# An antibody Fv on the helices of a DUF3077 protein

The binder covers a largely helical surface of a DUF3077 domain-containing protein from Pseudomonas, where nonpolar side chains lie among charged ones.

Target sequence: MLKITPAQPLPTVEDSLNHAVELLRCASATAYETGDHLHGTQRDLAFAVMHLIDLARGAVEKSLDRLEA

Starting antibody Fv: VH: QVQLVQSGAEVKKPGSSVKVSCKASGGDFSKHVFNWVRQAPGQGLEWMGGIIIIIDITNYAQKFQGRVTITADKSTSTAYMELSSLRSEDTAVYYCARPQHGRGPITYGMDVWGQGTTVTVSS VL: QSVLTQPPSASGTPGQRVTISCSGSSSKIRRASVNWYQQLPGTAPKLLIYDNNKRPSGVPDRFSGSKSGTSASLAISGLQSEDEADYYCAARYSKLSPGVFGGGIKLTVL

The two are predicted to dock like this:
Amino acid sequence: MLKITPAQPLPTVEDSLNHAVELLRCASATAYETGDHLHGTQRDLAFAVMHLIDLARGAVEKSLDRLEA
Amino acid sequence: QVQLVQSGAEVKKPGSSVKVSCKASGGDFSKHVFNWVRQAPGQGLEWMGGIIIIIDITNYAQKFQGRVTITADKSTSTAYMELSSLRSEDTAVYYCARPQHGRGPITYGMDVWGQGTTVTVSS
Amino acid sequence: QSVLTQPPSASGTPGQRVTISCSGSSSKIRRASVNWYQQLPGTAPKLLIYDNNKRPSGVPDRFSGSKSGTSASLAISGLQSEDEADYYCAARYSKLSPGVFGGGIKLTVL
């Protein structure tokens, strides 16, 4: 029998990872905006952080799609 | 307007190497990610690999791992792809391409493409 | 590496709506960004759709994209003779993830 649970069920592993993905999206956008206002080496470092965050987020999302297969 | 201008056509013998260049115009070279895609005659598009220029991180398609090297030179705004141990099956048009930064940092579509470089491998 | 499957060909007549599909063979593509490319003979590919359903500047709104958890679609309304081309889908999770192109589909305008 399918159990219908009221609002605020315990988070699944998938729920936690989806939350992490959203945090990584926000972090990436923050790094992009930071870098867009900088020059030289500081600009490069901000965009490097953005790229590393994007790689991490992509890896998590790819794994989530594979788990749902 | 951003343009990617690739080096000219090459004719190579089996067993040799080819290095294709892709010169970018329009500033901010180092913030971008460059991808290399090839297309054999009458065939589809095949991703070879790419580079995050700032941190010099590369990723290669498994098929090309060990034969392809992707590099960049910030001082000349030029990306490079070198393919070694060439075979006749490597005859193709080789494209460089990059995602445009539109709204937000997460667009993955490659909307800026070089004109292509024809590499012919024949004995 | 993931495989994207496209039918090898499709056709339509001018003015019709044509839908071209693309699907993952072994996993869902729910979280992937699907891009569509048009390639006219002898030219570099041109981006038609990015991030599943967005059009770059200069792409007419008769081109539209959509995605489900297992497949993606490109729709072309008001088909024109210049739409005769090869069309490729690609699904990516980041700018450096393995870029897997579908095998391509030749669209013929009758």

Binder residues carry HC for the heavy chain or LC for the light chain, and all others belong to the target. Numbering runs sequentially along each chain, without an antibody scheme. All structures and binding outcomes here come from computational prediction, and none is measured. Each design is built on, and compared with, the best so far, called the working design.

## Around His51 and the acidic patch

What happens when the starting design takes HC p.Ile52Ser, HC p.Pro105Gln and LC p.Arg31Thr?

It underperforms in silico. HC Ser52, in CDR-H2, trades packing against His51 and Leu55 for a hydrogen bond to His51, and HC Gln105 loses proline's contacts around Tyr32. In CDR-L1, LC Thr31 still reaches Glu61 and Asp65 but cannot replace arginine's salt bridges to Glu14, Asp65 and Glu68. Any of these losses could matter.

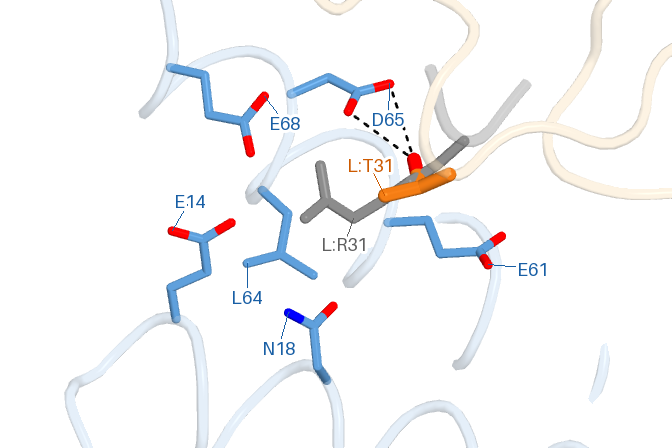
LC p.Arg31Thr is shown with the old side chain gray, the new one orange and target residues, including Glu14, Asp65 and Glu68, blue. The close-ups each come from a single predicted structure, whose polar contacts are dashed; the discussion ignores those that don't recur across predictions.

How do HC p.Ile52Tyr, HC p.His101Tyr and LC p.Arg30Asn fare together?

They underperform by a wide margin in silico. The binder cannot be placed reliably, so its new contacts are unknown. Tyrosine may crowd the space HC Ile52 fills beside His51 and Leu55, and asparagine lacks the charge that pairs LC Arg30 with Glu68.

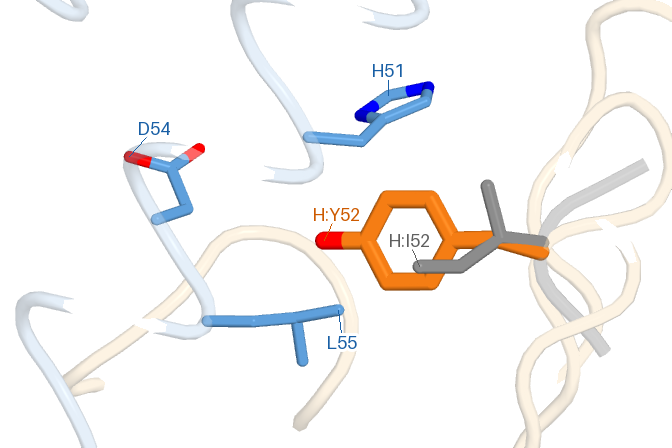
HC p.Ile52Tyr appears with His51, Asp54 and Leu55.

What follows from HC p.Ile54Leu, HC p.Ile55Arg and LC p.Ser94Asp?

This design also underperforms heavily in silico, and its pose is too uncertain to read. HC Ile55 originally rests against Ala48 and Leu52, a nonpolar spot that plausibly suits a long, charged arginine poorly.

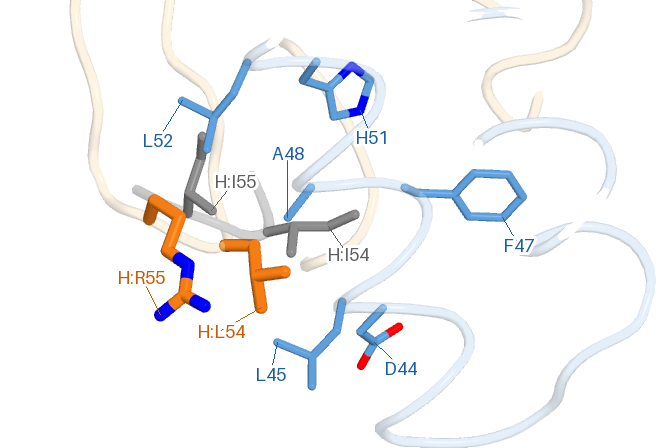
HC p.Ile54Leu and HC p.Ile55Arg appear with Asp44, Ala48 and Leu52.

What do LC p.Arg30Tyr and LC p.Ser94Leu do?

In silico, the pair underperforms. LC Leu94, in CDR-L3, settles against Leu55 and Gly58, where serine offered little. However, LC Tyr30 gives up the salt bridge to Glu68, and LC Arg31 loses its own to Glu14. The lost charge pairing may outweigh the added packing.

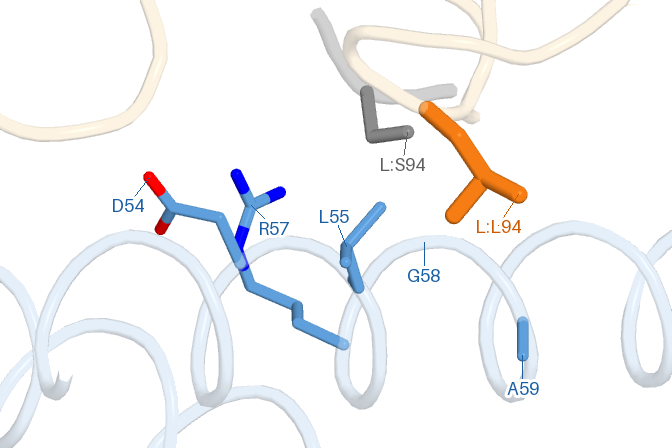
LC p.Ser94Leu is drawn with Asp54, Leu55 and Gly58.

## The heavy-chain loops, from Tyr32 to Leu52

How does a design with HC p.Ile52Thr, HC p.Gly102Tyr and HC p.Pro105Ala compare?

It underperforms the working design in silico. The smaller HC Thr52 keeps His51 but loses Leu55. In CDR-H3, HC Ala105 sheds most of proline's contacts, and HC Tyr102 only grazes Tyr32, as glycine did. Reduced nonpolar contact is a likely cost, despite a new hydrogen bond from HC Tyr108 to Asp54.

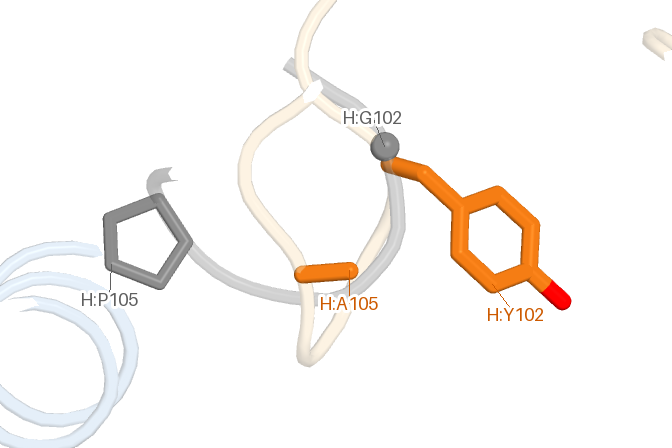
HC p.Pro105Ala and HC p.Gly102Tyr are shown with the old binder laid onto the new pose and no target residue close enough to draw.

What comes of HC p.Ile55Leu with HC p.His101Gln?

The result outperforms the start in silico and becomes the working design. HC Leu55 covers Ala48 and Leu52 as isoleucine did, while HC Gln101 brushes Tyr32, Met50 and His51, where histidine had no stable contact. Elsewhere, HC Arg103 gains a salt bridge to Glu33 and LC Arg31 loses one to Asp65. A subtly better fit is possible, but neither swap can be credited alone.

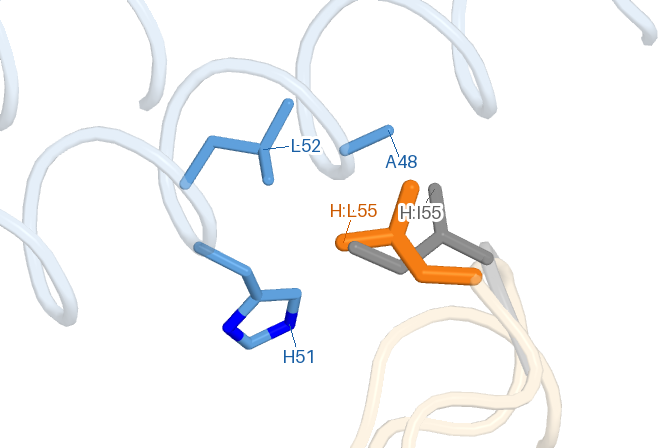
HC p.Ile55Leu appears with Ala48, His51 and Leu52.

Where do HC p.Leu55Phe and LC p.Lys28Asn lead?

Together they underperform in silico. HC Phe55 keeps leucine's contacts and adds Leu45, but LC Asn28 loses lysine's packing and salt bridge with Glu68. Either the bulkier ring or the missing charge could be responsible, even though LC Arg31 regains its bridge to Asp65.

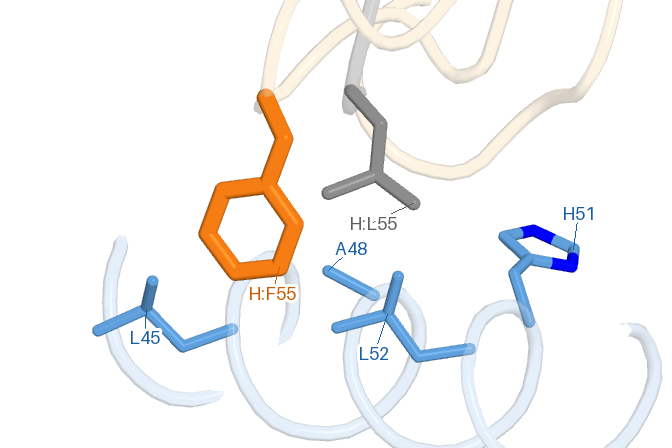
HC p.Leu55Phe is drawn with Leu45, Ala48 and Leu52.

What is the effect of HC p.Ser30His and HC p.Gln101Met?

The design roughly ties in silico, and neither swap is kept. HC His30, in CDR-H1, hydrogen-bonds to Asp44 just as serine does. HC Met101 lies more firmly against Tyr32, Met50 and His51 than glutamine, without an evident net benefit.

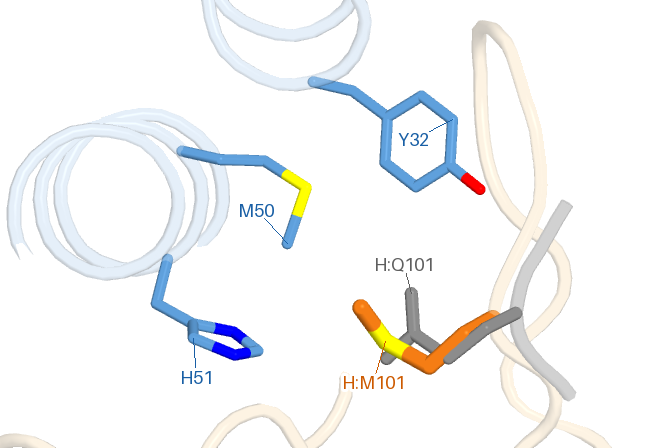
HC p.Gln101Met appears with Tyr32, Met50 and His51.

How does the working design respond to HC p.Lys31Ile and HC p.Pro105Gly?

The new design outperforms it in silico, so both swaps carry forward. HC Lys31 held a positive charge near Arg43, and isoleucine probably relieves that repulsion. It keeps the Phe47 contact and backbone hydrogen bond to His51, and adds packing against Asp44. HC Pro105 had no stable contact by this stage, whereas glycine skims Ser28, Asp54 and Arg57. LC Arg31 also gains a salt bridge to Glu68, so the cause may be shared.

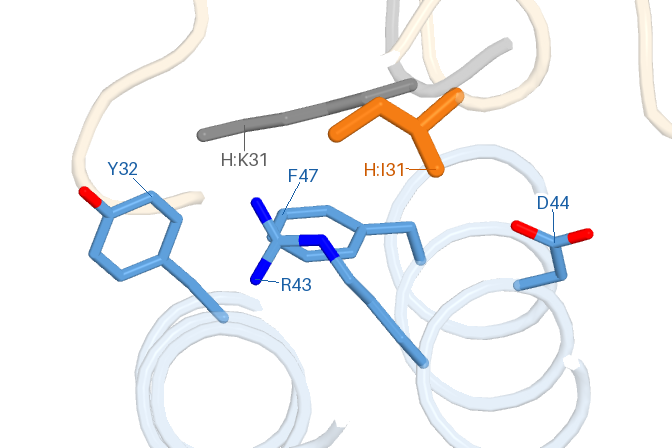
HC p.Lys31Ile is shown with Arg43, Asp44 and Phe47.

## The light-chain loops along Glu61 and Asp65

What happens with HC p.Ile57Pro, LC p.Ile29Thr and LC p.Tyr93Arg?

This combination underperforms severely in silico. LC Arg93 forms salt bridges to Glu61 and Asp65 but loses tyrosine's packing against Gly58, Lys62 and Asp65, and LC Arg31 loses contacts there too. Both replaced isoleucines had only faint target contacts, though swapping them might distort their loops. New salt bridges alone do not ensure a better prediction.

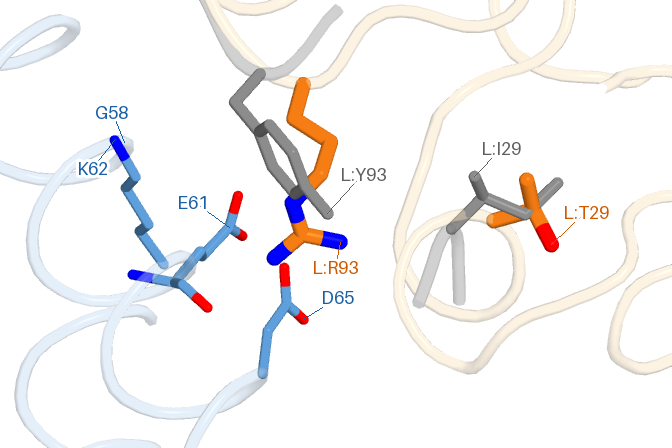
LC p.Tyr93Arg and LC p.Ile29Thr appear with Gly58, Glu61, Lys62 and Asp65.

How do LC p.Arg31Gln and LC p.Ser94Ile perform?

They underperform in silico. Arginine paired with Asp65 and Glu68 and lay along Glu61 and Leu64, whereas LC Gln31 merely grazes Glu68. LC Ile94 gains contact with Gly58 and Glu61, but LC Tyr93 loses Gly58 and Lys62, and LC Arg30 loses its Glu68 bridge. The modelled hold on the acidic patch seems to loosen.

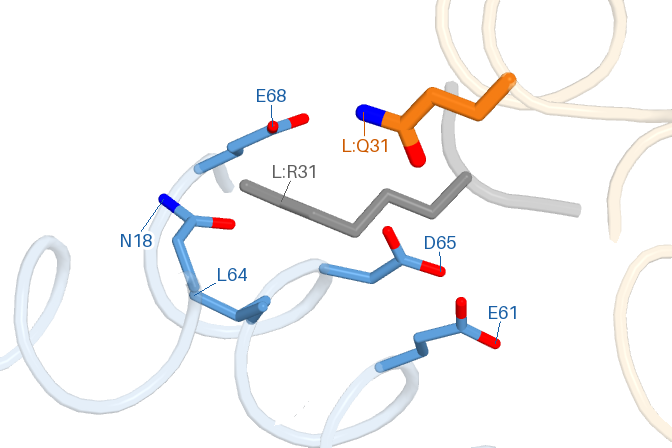
LC p.Arg31Gln is drawn with Glu61, Leu64, Asp65 and Glu68.

What about HC p.Ile31Leu with LC p.Tyr93His?

In silico, this design underperforms. HC Leu31 keeps isoleucine's contacts and adds Arg43, although HC Ser30 loses its hydrogen bond to Asp44. LC His93 preserves the hydrogen bond to Asp65 but none of tyrosine's packing, suggesting that the smaller ring covers this helix less well.

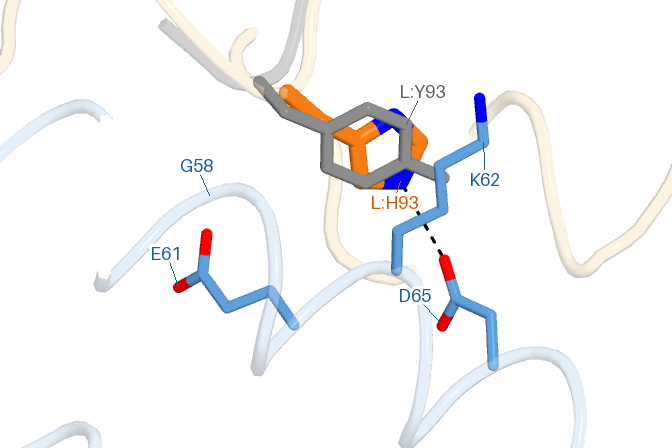
LC p.Tyr93His appears with Gly58, Glu61, Lys62 and Asp65.

## Arg25, Arg57 and the acidic residues

What results from HC p.Gly102Glu, HC p.Ile106Asn and LC p.Ser94Asp?

The trio outperforms the working design in silico and is carried forward. HC Asn106 hydrogen-bonds to Arg25, which isoleucine only brushed. LC Asp94 adds light contact with Arg57 and Gly58, while HC Glu102, like glycine, hardly meets Tyr32. LC Arg30 gains a salt bridge to Glu14, and LC Arg31 loses a hydrogen bond to Asn18. Polar partners for the target's arginines may help, but no swap is isolated here.

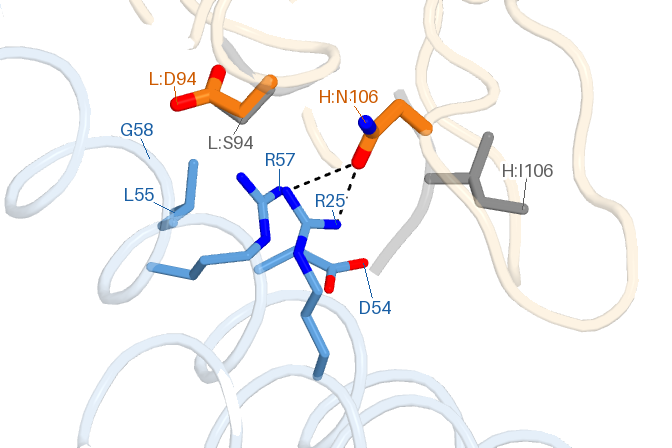
LC p.Ser94Asp and HC p.Ile106Asn are shown with Arg25, Asp54 and Arg57.

How does the combination of HC p.Ile54Leu, LC p.Ile29Leu and LC p.Arg31Leu fare?

It underperforms in silico. LC Leu31 retains arginine's packing and backbone hydrogen bond but none of its salt bridges, which suggests that the charge itself matters. HC Leu54 also loses His51, and the bonds from HC Ser30 to Asp44 and HC Asn106 to Arg25 disappear. LC Leu29 stays marginal to the interface.

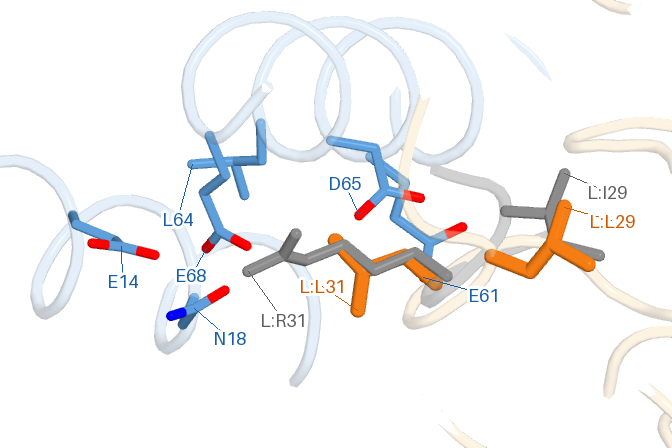
LC p.Arg31Leu and LC p.Ile29Leu appear with Glu14, Asp65 and Glu68.

What do HC p.Val33Ile, HC p.Arg103Pro and LC p.Arg31Pro change?

The resulting design underperforms in silico. HC Pro103 touches Ala29 and Tyr32 but forfeits salt bridges to Glu33 and Asp36, and LC Pro31 keeps only packing against Asp65. Closer contact between HC Ile33 and His51 apparently cannot offset removing positive charge from both acidic regions.

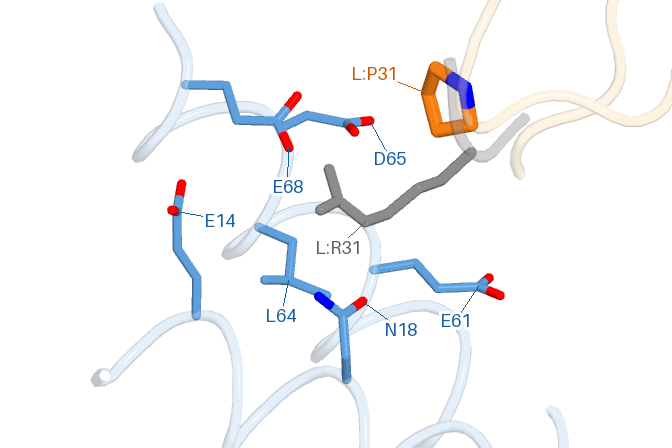
LC p.Arg31Pro is drawn with Glu14, Asp65 and Glu68.

Where does a design with HC p.Glu102Lys, LC p.Arg30Phe and LC p.Tyr93Phe stand?

Against the working design, it underperforms in silico. LC Phe30 loses the bridges to Glu14 and Glu68. LC Phe93 packs like tyrosine but lacks its hydrogen bonds to Asp65 and Arg57, and LC Arg31 loses its Asp65 bridge. HC Lys102 still only skims Tyr32, so the light-chain losses seem the likelier cause.

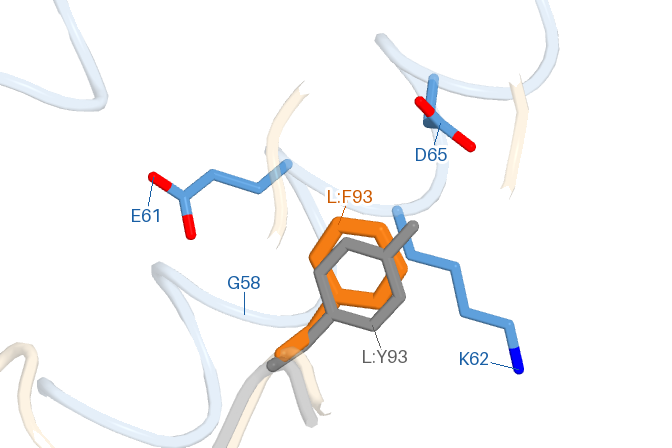
LC p.Tyr93Phe appears with Gly58, Glu61, Lys62 and Asp65.

## The patch around Phe47 and Ala48

What follows from HC p.Ile31Met and HC p.Leu55Phe?

These swaps underperform in silico. HC Met31 adds contact with Arg43 and Asp44, and HC Phe55 keeps Ala48 and Leu52. Nearby, however, HC Ile52 loses Leu55, HC Ile54 loses Phe47 and HC Ser30 loses its hydrogen bond to Asp44. The longer side chains may displace their neighbours.

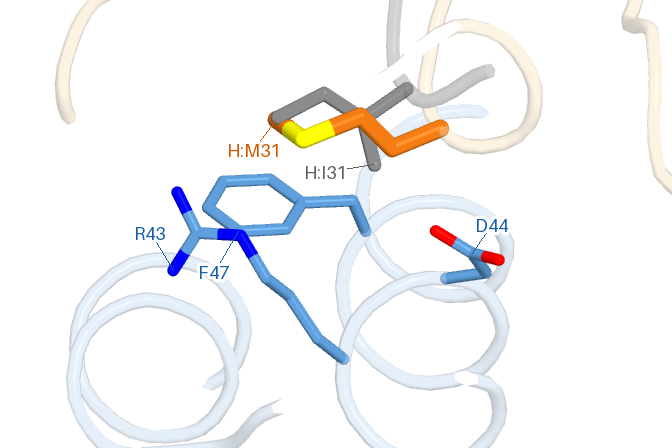
HC p.Ile31Met is shown with Arg43, Asp44 and Phe47.

How do HC p.Ile54Val and LC p.Asp94Ser compare with the working design?

They come out about level in silico and are not kept. HC Val54 holds Asp44 and Ala48 but loses Phe47 and His51. LC Ser94 gives up faint contacts with Arg57 and Gly58, and LC Arg30 loses its Glu14 bridge. These losses do not explain the tie, though it suggests that neither replaced residue is essential.

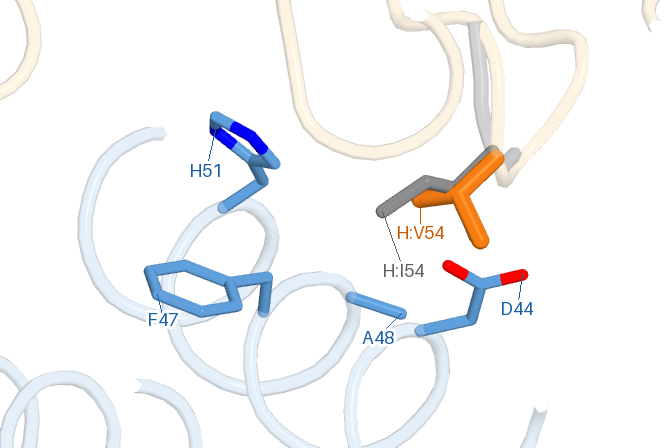
HC p.Ile54Val appears with Asp44, Phe47, Ala48 and His51.

## The whole interface

The best design carries HC p.Lys31Ile, HC p.Ile55Leu, HC p.His101Gln, HC p.Gly102Glu, HC p.Pro105Gly, HC p.Ile106Asn and LC p.Ser94Asp. It far outperforms the start in silico, and its interface is predicted with confidence.

Final sequence: VH: QVQLVQSGAEVKKPGSSVKVSCKASGGDFSIHVFNWVRQAPGQGLEWMGGIIIILDITNYAQKFQGRVTITADKSTSTAYMELSSLRSEDTAVYYCARPQQERGGNTYGMDVWGQGTTVTVSS VL: QSVLTQPPSASGTPGQRVTISCSGSSSKIRRASVNWYQQLPGTAPKLLIYDNNKRPSGVPDRFSGSKSGTSASLAISGLQSEDEADYYCAARYDKLSPGVFGGGIKLTVL

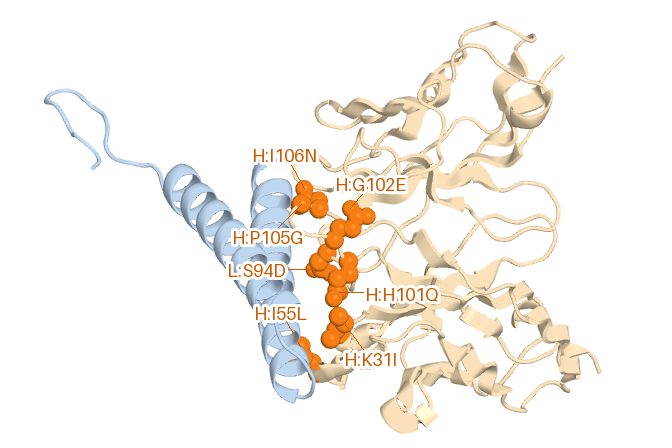
The final complex is shown with the target pale blue, the binder pale orange and side chains that differ from the start as orange spheres.

What does this target want from a binder? Because the swaps come in groups, preferences at single positions are inferences. At the acidic patch of Glu14, Asp65 and Glu68, the predictions favor long, positive side chains: LC Lys28, LC Arg30 and especially LC Arg31. Beside them, LC Tyr93 supplies both a ring to cover the helix and a hydrogen bond to Asp65. HC Arg103 meets the other acidic region, Glu33 and Asp36.

From Phe47 to Leu55, the predictions favor medium-sized aliphatic residues: HC Ile31, HC Ile52, HC Leu55 and HC Ile54, where valine seems tolerated. Polar partners surround them, with HC Asp28 facing Arg43, HC Ser30 facing Asp44, HC Asn106 facing Arg25 and HC Tyr108 facing Arg57.

The predictions argue against positive charge near Arg43, charged or aromatic residues at HC position 55, polar replacements for HC Ile52, and replacing LC Tyr93. Most consistently, they disfavor designs that remove positive charge from CDR-L1, even when packing is gained elsewhere.